Q: The target is a putative Se/S carrier protein-like domain-containing protein from the Terrabacteria group, possibly just one domain of it, and the binder is a nanobody.

Target sequence: MLRKKKPAFIIAFDATTQAMATDKLCAKNGLPGRLIPVPREITAGCGFAWKSAPEDKTILIEALTKEGIEWASTHILEI

Starting design: DVQLQASGGGSVQAGGSLRLSCVASQNLLFLDIIGWYRQVPGSQRERVALISPDTTIYAGSVEGRFTISRDNAKNSIYLQMNNLKPEDSAVYYCRAFRDRWYWGQGTQVTVSS

A model of the two together, with the target as the first chain:
């Protein structure tokens, strides 16, 4: 079965604790996305990134900011 | 790149006020987050106040005393610091996020007893 690549919103982290905190927050609050291995295109301190849809950027960034979770960078990638 | 230039630091007596300014090299509407951090020597930088499109956040230690605001016409944010305490003494940094974090140079705030 072939998958079509489409744009994804990616949050990269400096540390594993940030990625785990994001996963916990999103599970608790029903926020979109999941952890993935960080894509090769991205240089990050943590080997995991958060993947969601491009339209989820605002709700995710606001939620992380409110919770006090820091992150390194964001990207739009086709994966 | 986003360049940030902070100013307005100085020395005041406890109970006094200061207003910090930060000018961004880009329209503030292109920044997802902008605000202020501070650092006491030997400690990590701590969040003081941030603005995003939907959220304004203050550290608990400054809530009710500090007010962050923006002036989009001047590409600037401000931190009005009232009822200053000696523990507010720190280097204050402007910080913004677009695709990654950008830091401004610090401005020293010193509050004497």
């Amino acid at each position: 079965m072939l998958r079509k690549k489409k744009p994804a919103f990616i949050i990269a982290f400096d540390a594993t604790t940030q990625a785990m905190a994001t996963d916990k927050l999103c599970a608790k609050n029903g926020l979109p996305g999941r952890l993935i291995p960080v894509p090769r295109e991205i240089t990050a301190g943590c080997g995991f990134a958060w993947k969601s849809a491009p339209e989820d950027k605002t709700i995710l960034i606001e939620a992380l900011t409110k919770e006090g979770i820091e992150w390194a960078s964001t990207h739009i990638l086709e994966i | 790149d986003v360049q940030l230039q902070a100013s307005g630091g100085g020395s005041v007596q406890a109970g006094g006020s200061l207003r910090l300014s930060c000018v961004a090299s880009q329209n503030l509407l292109f920044l997802d987050i902008i605000g202020w951090y501070r650092q006491v020597p030997g400690s990590q930088r701590e969040r003081v106040a941030l603005i995003s499109p939907d959220t304004t956040i203050y550290a608990g230690s400054v809530e009710g005393r500090f007010t962050i605001s923006r002036d989009n016409a001047k590409n600037s944010i401000y931190l009005q610091m009232n009822n200053l305490k000696p523990e507010d003494s720190a280097v204050y940094y402007c910080r913004a996020f677009r695709d990654r974090w950008y830091w401004g140079q610090g401005t020293q705030v010193t509050v004497s007893s």

How does this design sit on the target?

A: It lies against a helix and the loop and strand that follow. Every structure and binding effect described here is computed, not measured. Numbering runs sequentially along each chain and follows no antibody scheme.

In CDR1, D32 forms a salt bridge with target K57, and I33 rests against target I61, T65 and W71. CDR2 gathers hydrogen bonds around target E62. Framework Y37 bonds to target E70, and R47 to the backbone of target T65. In CDR3, R95 pairs with target E70, while F97, D99 and W101 line the target from W71 to T74.

Q: With that as the reference, what does S52R/P53H do?

A: It is expected to reduce affinity. The small S52 hydrogen-bonds to target E62, whereas arginine lies against target I61. P53 only grazes E62, and histidine finds no lasting contact. Binder T55 also loses its bond to E62, and I33 its contact with I61. Disturbed bonding around the glutamate may be the cost, though neither mutation can be singled out.

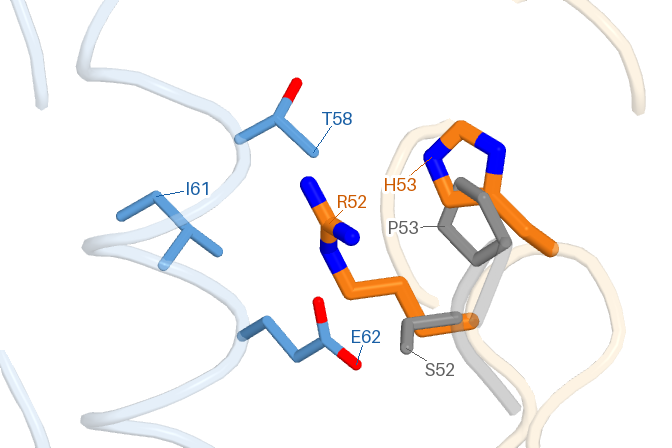
S52R/P53H near target T58, I61 and E62, with old side chains in gray, new ones in orange and target residues in blue. In every panel, a dashed line is a polar contact in that particular model; the text follows the consensus of the predictions, so the two can differ.

Q: What about D54Y/D99G?

A: Predicted affinity increases, and this candidate becomes the reference. D54 puts a negative charge beside target E62, while the neutral tyrosine packs against target T58 and E62. Binder position 99 bonds to target T74 backbone to backbone, which glycine does too. Less repulsion and added packing at 54 are a plausible explanation, but the two mutations are not tested apart.

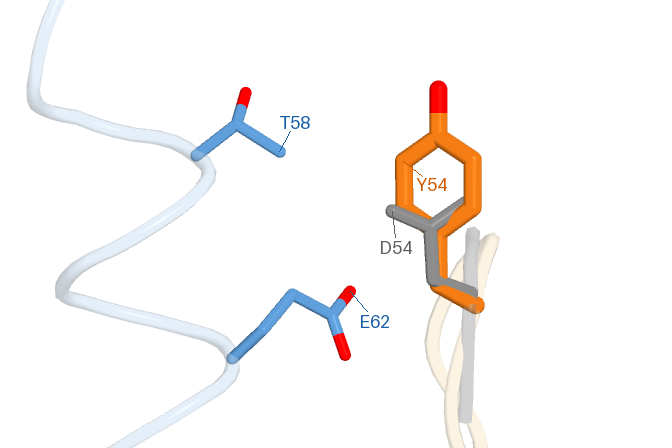
D54Y beside target T58 and E62.

Q: How does F97Q fare in CDR3?

A: It is expected to be a much weaker binder. The phenyl ring spans target W71, S73 and T74, whereas glutamine touches only W71, adding a hydrogen bond there. Binder I33 loses its packing with target I61 and W71, and R47 its bond to target T65. The new polar contact seems a poor exchange for a broad nonpolar surface.

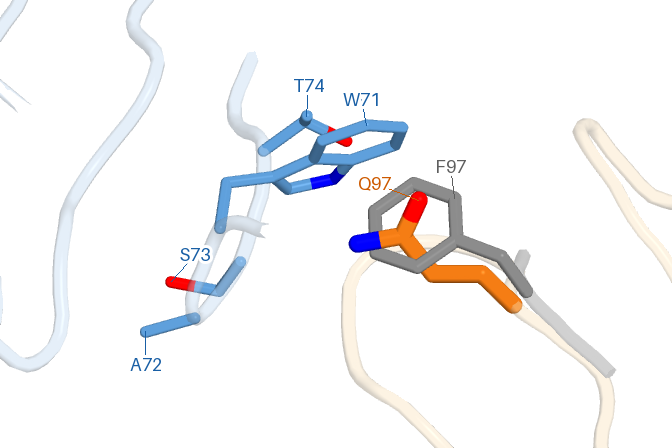
F97Q with target W71, A72, S73 and T74.

Q: And reversing a charge with R95D?

A: Predicted affinity decreases sharply. R95 forms a salt bridge with target E70, and with aspartate the binder cannot be placed reliably. Repulsion between two carboxylates is a reasonable guess, though there are no dependable contacts to confirm it.

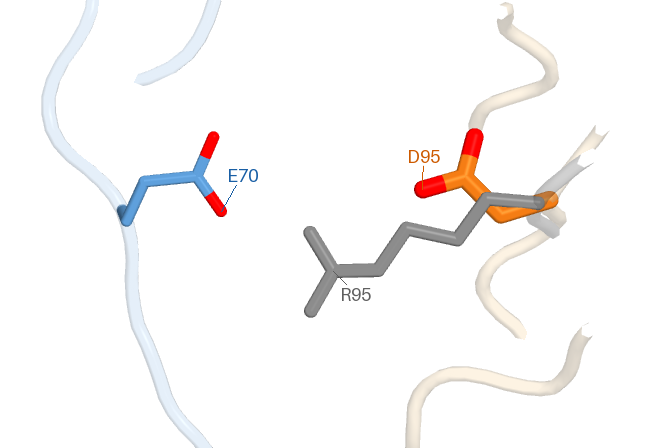
R95D laid onto the earlier design's pose, near target E70.

Q: What happens with S52T?

A: Predicted affinity is essentially unchanged, so serine stays. Threonine keeps a hydroxyl bonded to target E62 and also packs against that residue, but binder T55 loses its bond to E62. The gain and loss may cancel.

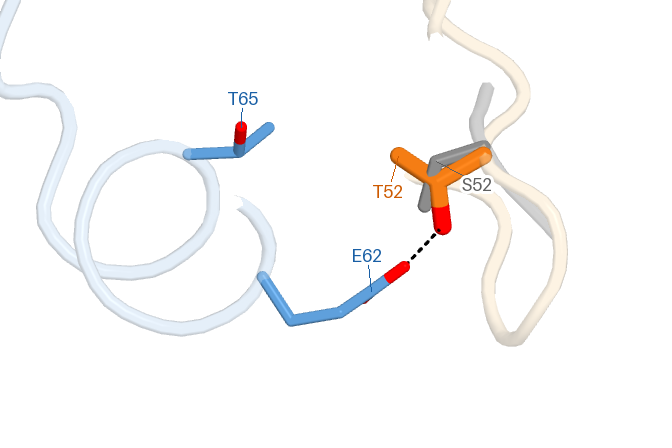
S52T next to target E62 and T65.

Q: What does shortening a side chain with L50A do?

A: The candidate is about level by the score and is not carried forward. L50 just brushes target T65, and alanine has no consistent contact, so the leucine probably contributes little to the interface.

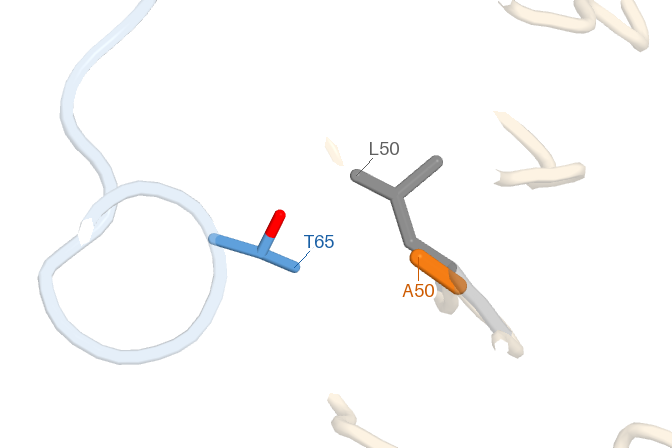
L50A near target T65.

Q: How about I33W/P53R?

A: This pair is expected to reduce affinity greatly. In the reference, I33 fits among target I61, T65 and W71, and P53 hardly reaches target E62. The candidate has no trustworthy bound arrangement. Tryptophan may be too bulky for the isoleucine's space, but the arginine could also be responsible.

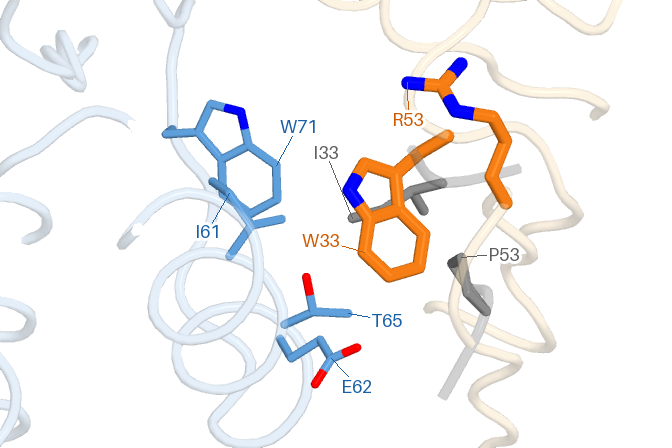
I33W/P53R with target I61, E62, T65 and W71.

Q: What comes of D32W in CDR1?

A: It is far inferior by the score. The salt bridge with target K57 gives way to packing against target K57 and I61, and binder R47 moves its hydrogen bond from the backbone of target T65 to that of G68. Extra surface apparently cannot replace the charge pair.

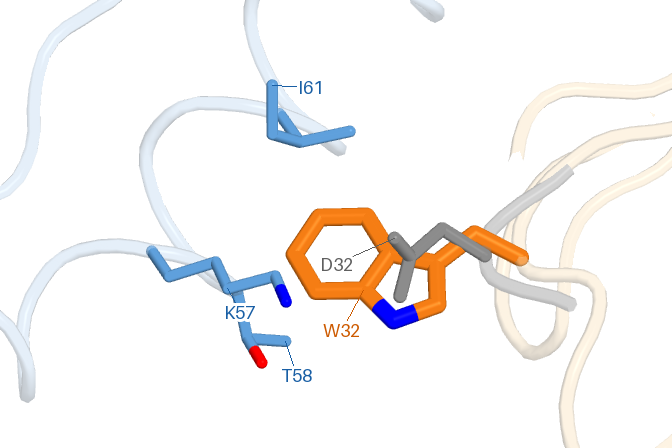
D32W beside target K57, T58 and I61.

Q: And T55V in CDR2?

A: That is expected to be a weaker binder. T55 hydrogen-bonds to target E62 and leans on target K66. Valine has a similar shape and touches both, but lacks the hydroxyl. Binder S52 loses its bond to E62 as well, suggesting that the two hydroxyls work together.

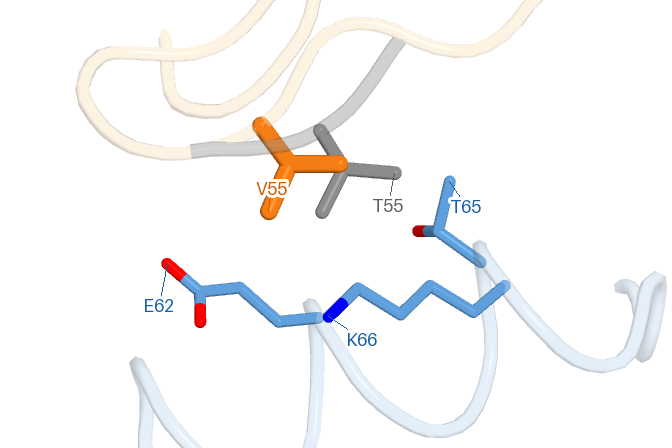
T55V with target E62, T65 and K66.

Q: What is the effect of R95H?

A: Predicted affinity decreases steeply. Where the reference has a salt bridge to target E70, this candidate has no reliable placement at all. Histidine is shorter and mostly neutral, but the contacts cannot show whether that is the cause.

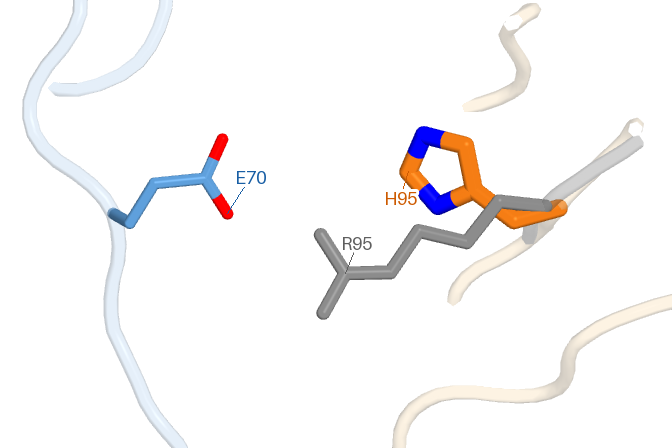
R95H superimposed on the earlier design's pose, with target E70.

Q: How does T55K compare?

A: It is expected to reduce affinity substantially. Lysine might in principle pair with target E62, yet it merely skims target K66, and both binder positions 52 and 55 lose their bonds to E62. As with valine, the missing hydroxyl probably matters, and a positive charge near K66 may add to the penalty.

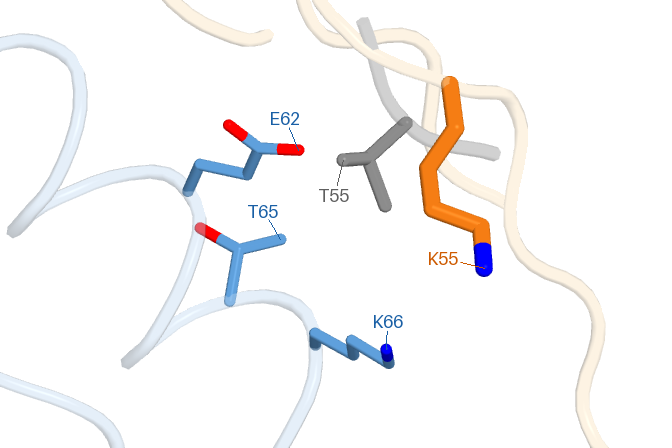
T55K near target E62, T65 and K66.

Q: What about a larger aromatic, F97W?

A: The candidate is expected to be a far weaker binder. Phenylalanine covers target W71, S73 and T74, but with tryptophan no convincing complex emerges. Taken with the glutamine result, this suggests that the site selects for size and shape as well as nonpolar character.

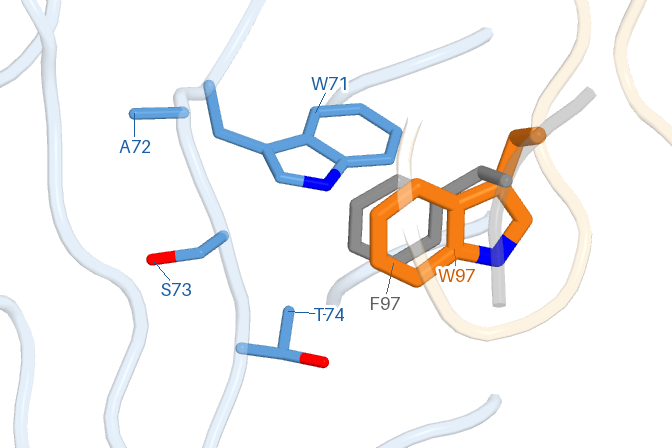
F97W alongside target W71, A72, S73 and T74.

Q: And D32N?

A: Predicted affinity decreases markedly. Asparagine is about the size of aspartate but uncharged, and the salt bridge with target K57 dwindles to a glancing contact. Binder R47 also loses its bond to target T65. Two very different neutral replacements now point to the negative charge as what matters.

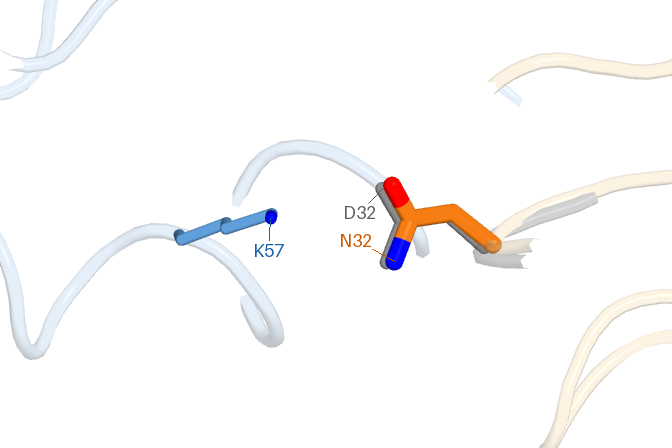
D32N next to target K57.

Q: What does I57V on the binder do?

A: It is expected to enhance affinity, and joins D54Y/D99G in the reference. Isoleucine touches target T65 and K66, while valine, one carbon smaller, keeps only T65. These contacts do not explain the gain.

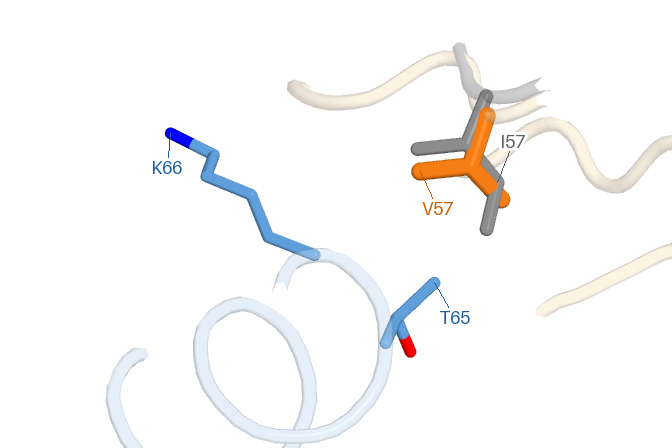
Binder I57V with target T65 and K66.

Q: How does P53L turn out?

A: It is expected to be a stronger binder and becomes the new reference. Proline scarcely meets target E62, whereas leucine bonds to it through the backbone, although binder I33 loses contact with target T65. Proline has no backbone NH to donate, so the benefit may lie more in the main chain than in the leucine side chain. Histidine and arginine also supply that NH, but their candidates carry other mutations that could mask it.

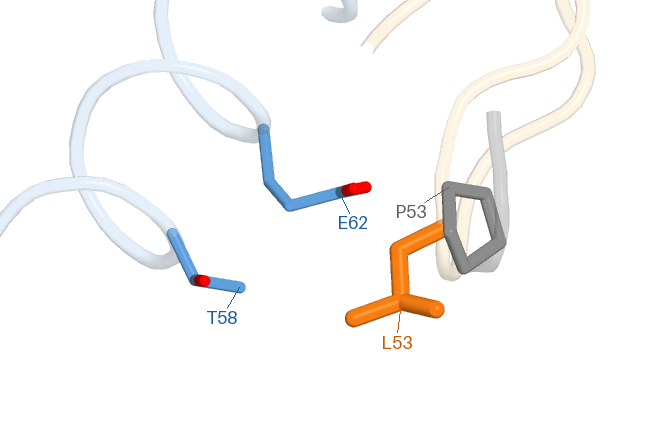
P53L beside target T58 and E62.

Q: What happens with R95V?

A: Predicted affinity holds about steady, and arginine stays. Valine makes no lasting contact, and the salt bridges that binder R95 and R47 make with target E70 in this reference both disappear. The R95 bridge therefore looks dispensable, at least in this background. The contacts do not explain why valine is tolerated here while aspartate and histidine fare so badly on the earlier reference.

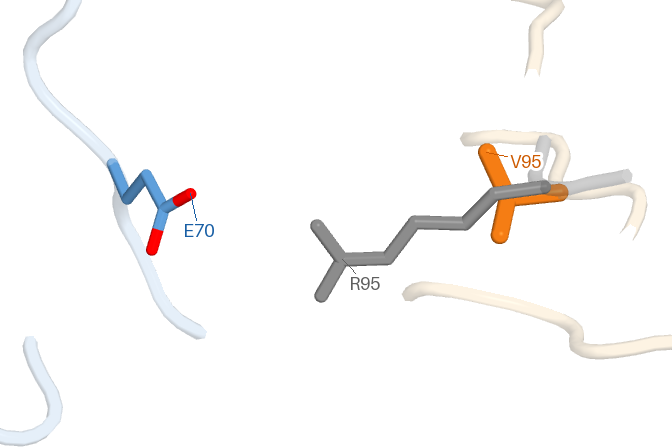
R95V near target E70.

Q: And L53P/F97H?

A: It is much inferior by the score. Restoring proline removes the backbone bond to target E62. Histidine hydrogen-bonds to target W71 and touches W71 and T74, but not S73. Binder I33 shifts from target I61 and W71 to T65. Both mutations probably contribute, given the separate results for P53L and for a polar residue at 97.

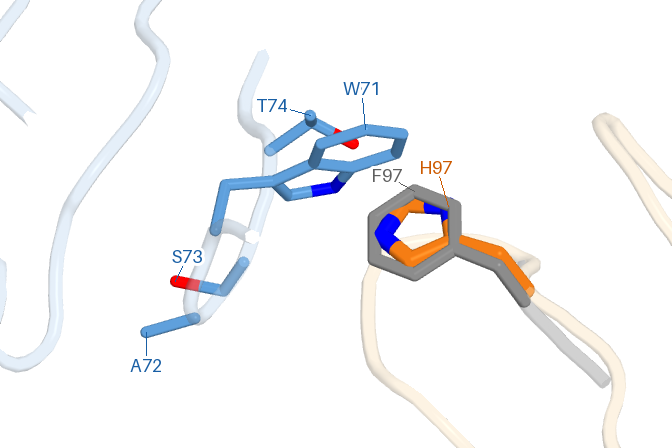
F97H with target W71, A72, S73 and T74.

Q: What about V57L/R95H?

A: Predicted affinity decreases by a wide margin. Leucine rests on target T65 as valine does, while histidine loses the arginine's link to target E70. Binder Y37 also loses packing with E70, R47 its bond to T65, and W101 its contact with target A72. Histidine is the likelier cause, given its earlier result alone, but a cost from leucine cannot be excluded.

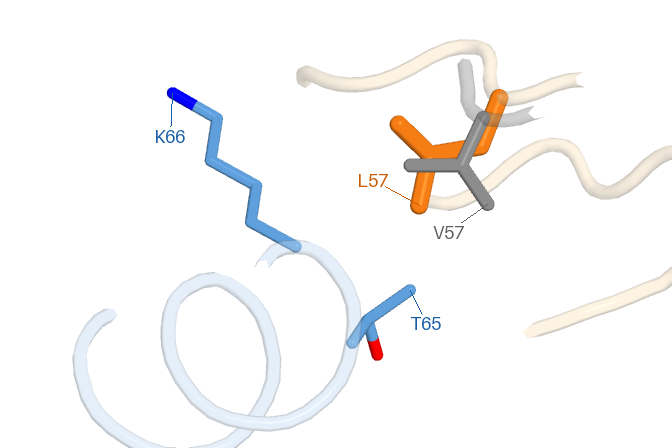
V57L beside target T65 and K66.

Q: How does S52T behave on the current reference?

A: Again it is expected to leave affinity about the same, and serine is retained. Threonine preserves the bond to target E62 and adds packing with target T65. Binder D32 gains contact with target I61, while T55 loses a backbone bond to E62. Either small hydroxyl residue seems to serve.

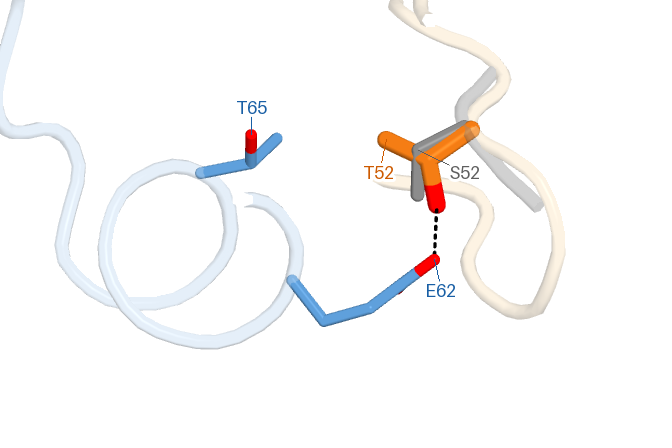
S52T with target E62 and T65.

Q: Which design is best overall?

A: The one carrying P53L/D54Y/I57V/D99G. It is expected to be a much stronger binder than the start, and its interface is predicted with confidence.

Final design: DVQLQASGGGSVQAGGSLRLSCVASQNLLFLDIIGWYRQVPGSQRERVALISLYTTVYAGSVEGRFTISRDNAKNSIYLQMNNLKPEDSAVYYCRAFRGRWYWGQGTQVTVSS

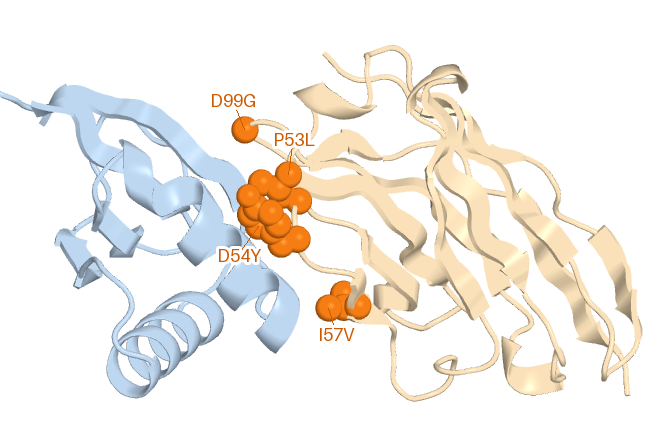
The whole final complex, with the target in pale blue, the binder in pale orange and the side chains that differ from the start as orange spheres.

Q: What does this target want from a binder?

A: The predictions favor a CDR2 that surrounds target E62 with hydrogen-bond donors: serine or threonine at 52, threonine at 55, and a free backbone NH at 53, as leucine provides. Tyrosine at 54 and glycine at 99 are favored as a pair, and valine is preferred to isoleucine at binder position 57. On either side, the predictions call for a negative charge at 32 facing target K57, and phenylalanine at 97 across target W71, S73 and T74, with binder I33 and W101 also packing against W71.

They disfavor neutralizing D32, removing the hydroxyl at 55, putting polar or larger residues at 97, and placing aspartate or histidine at 95, as well as the pairs S52R/P53H and I33W/P53R. Alanine at 50 and valine at 95 are tolerated, the latter a reminder that not every modelled salt bridge is needed.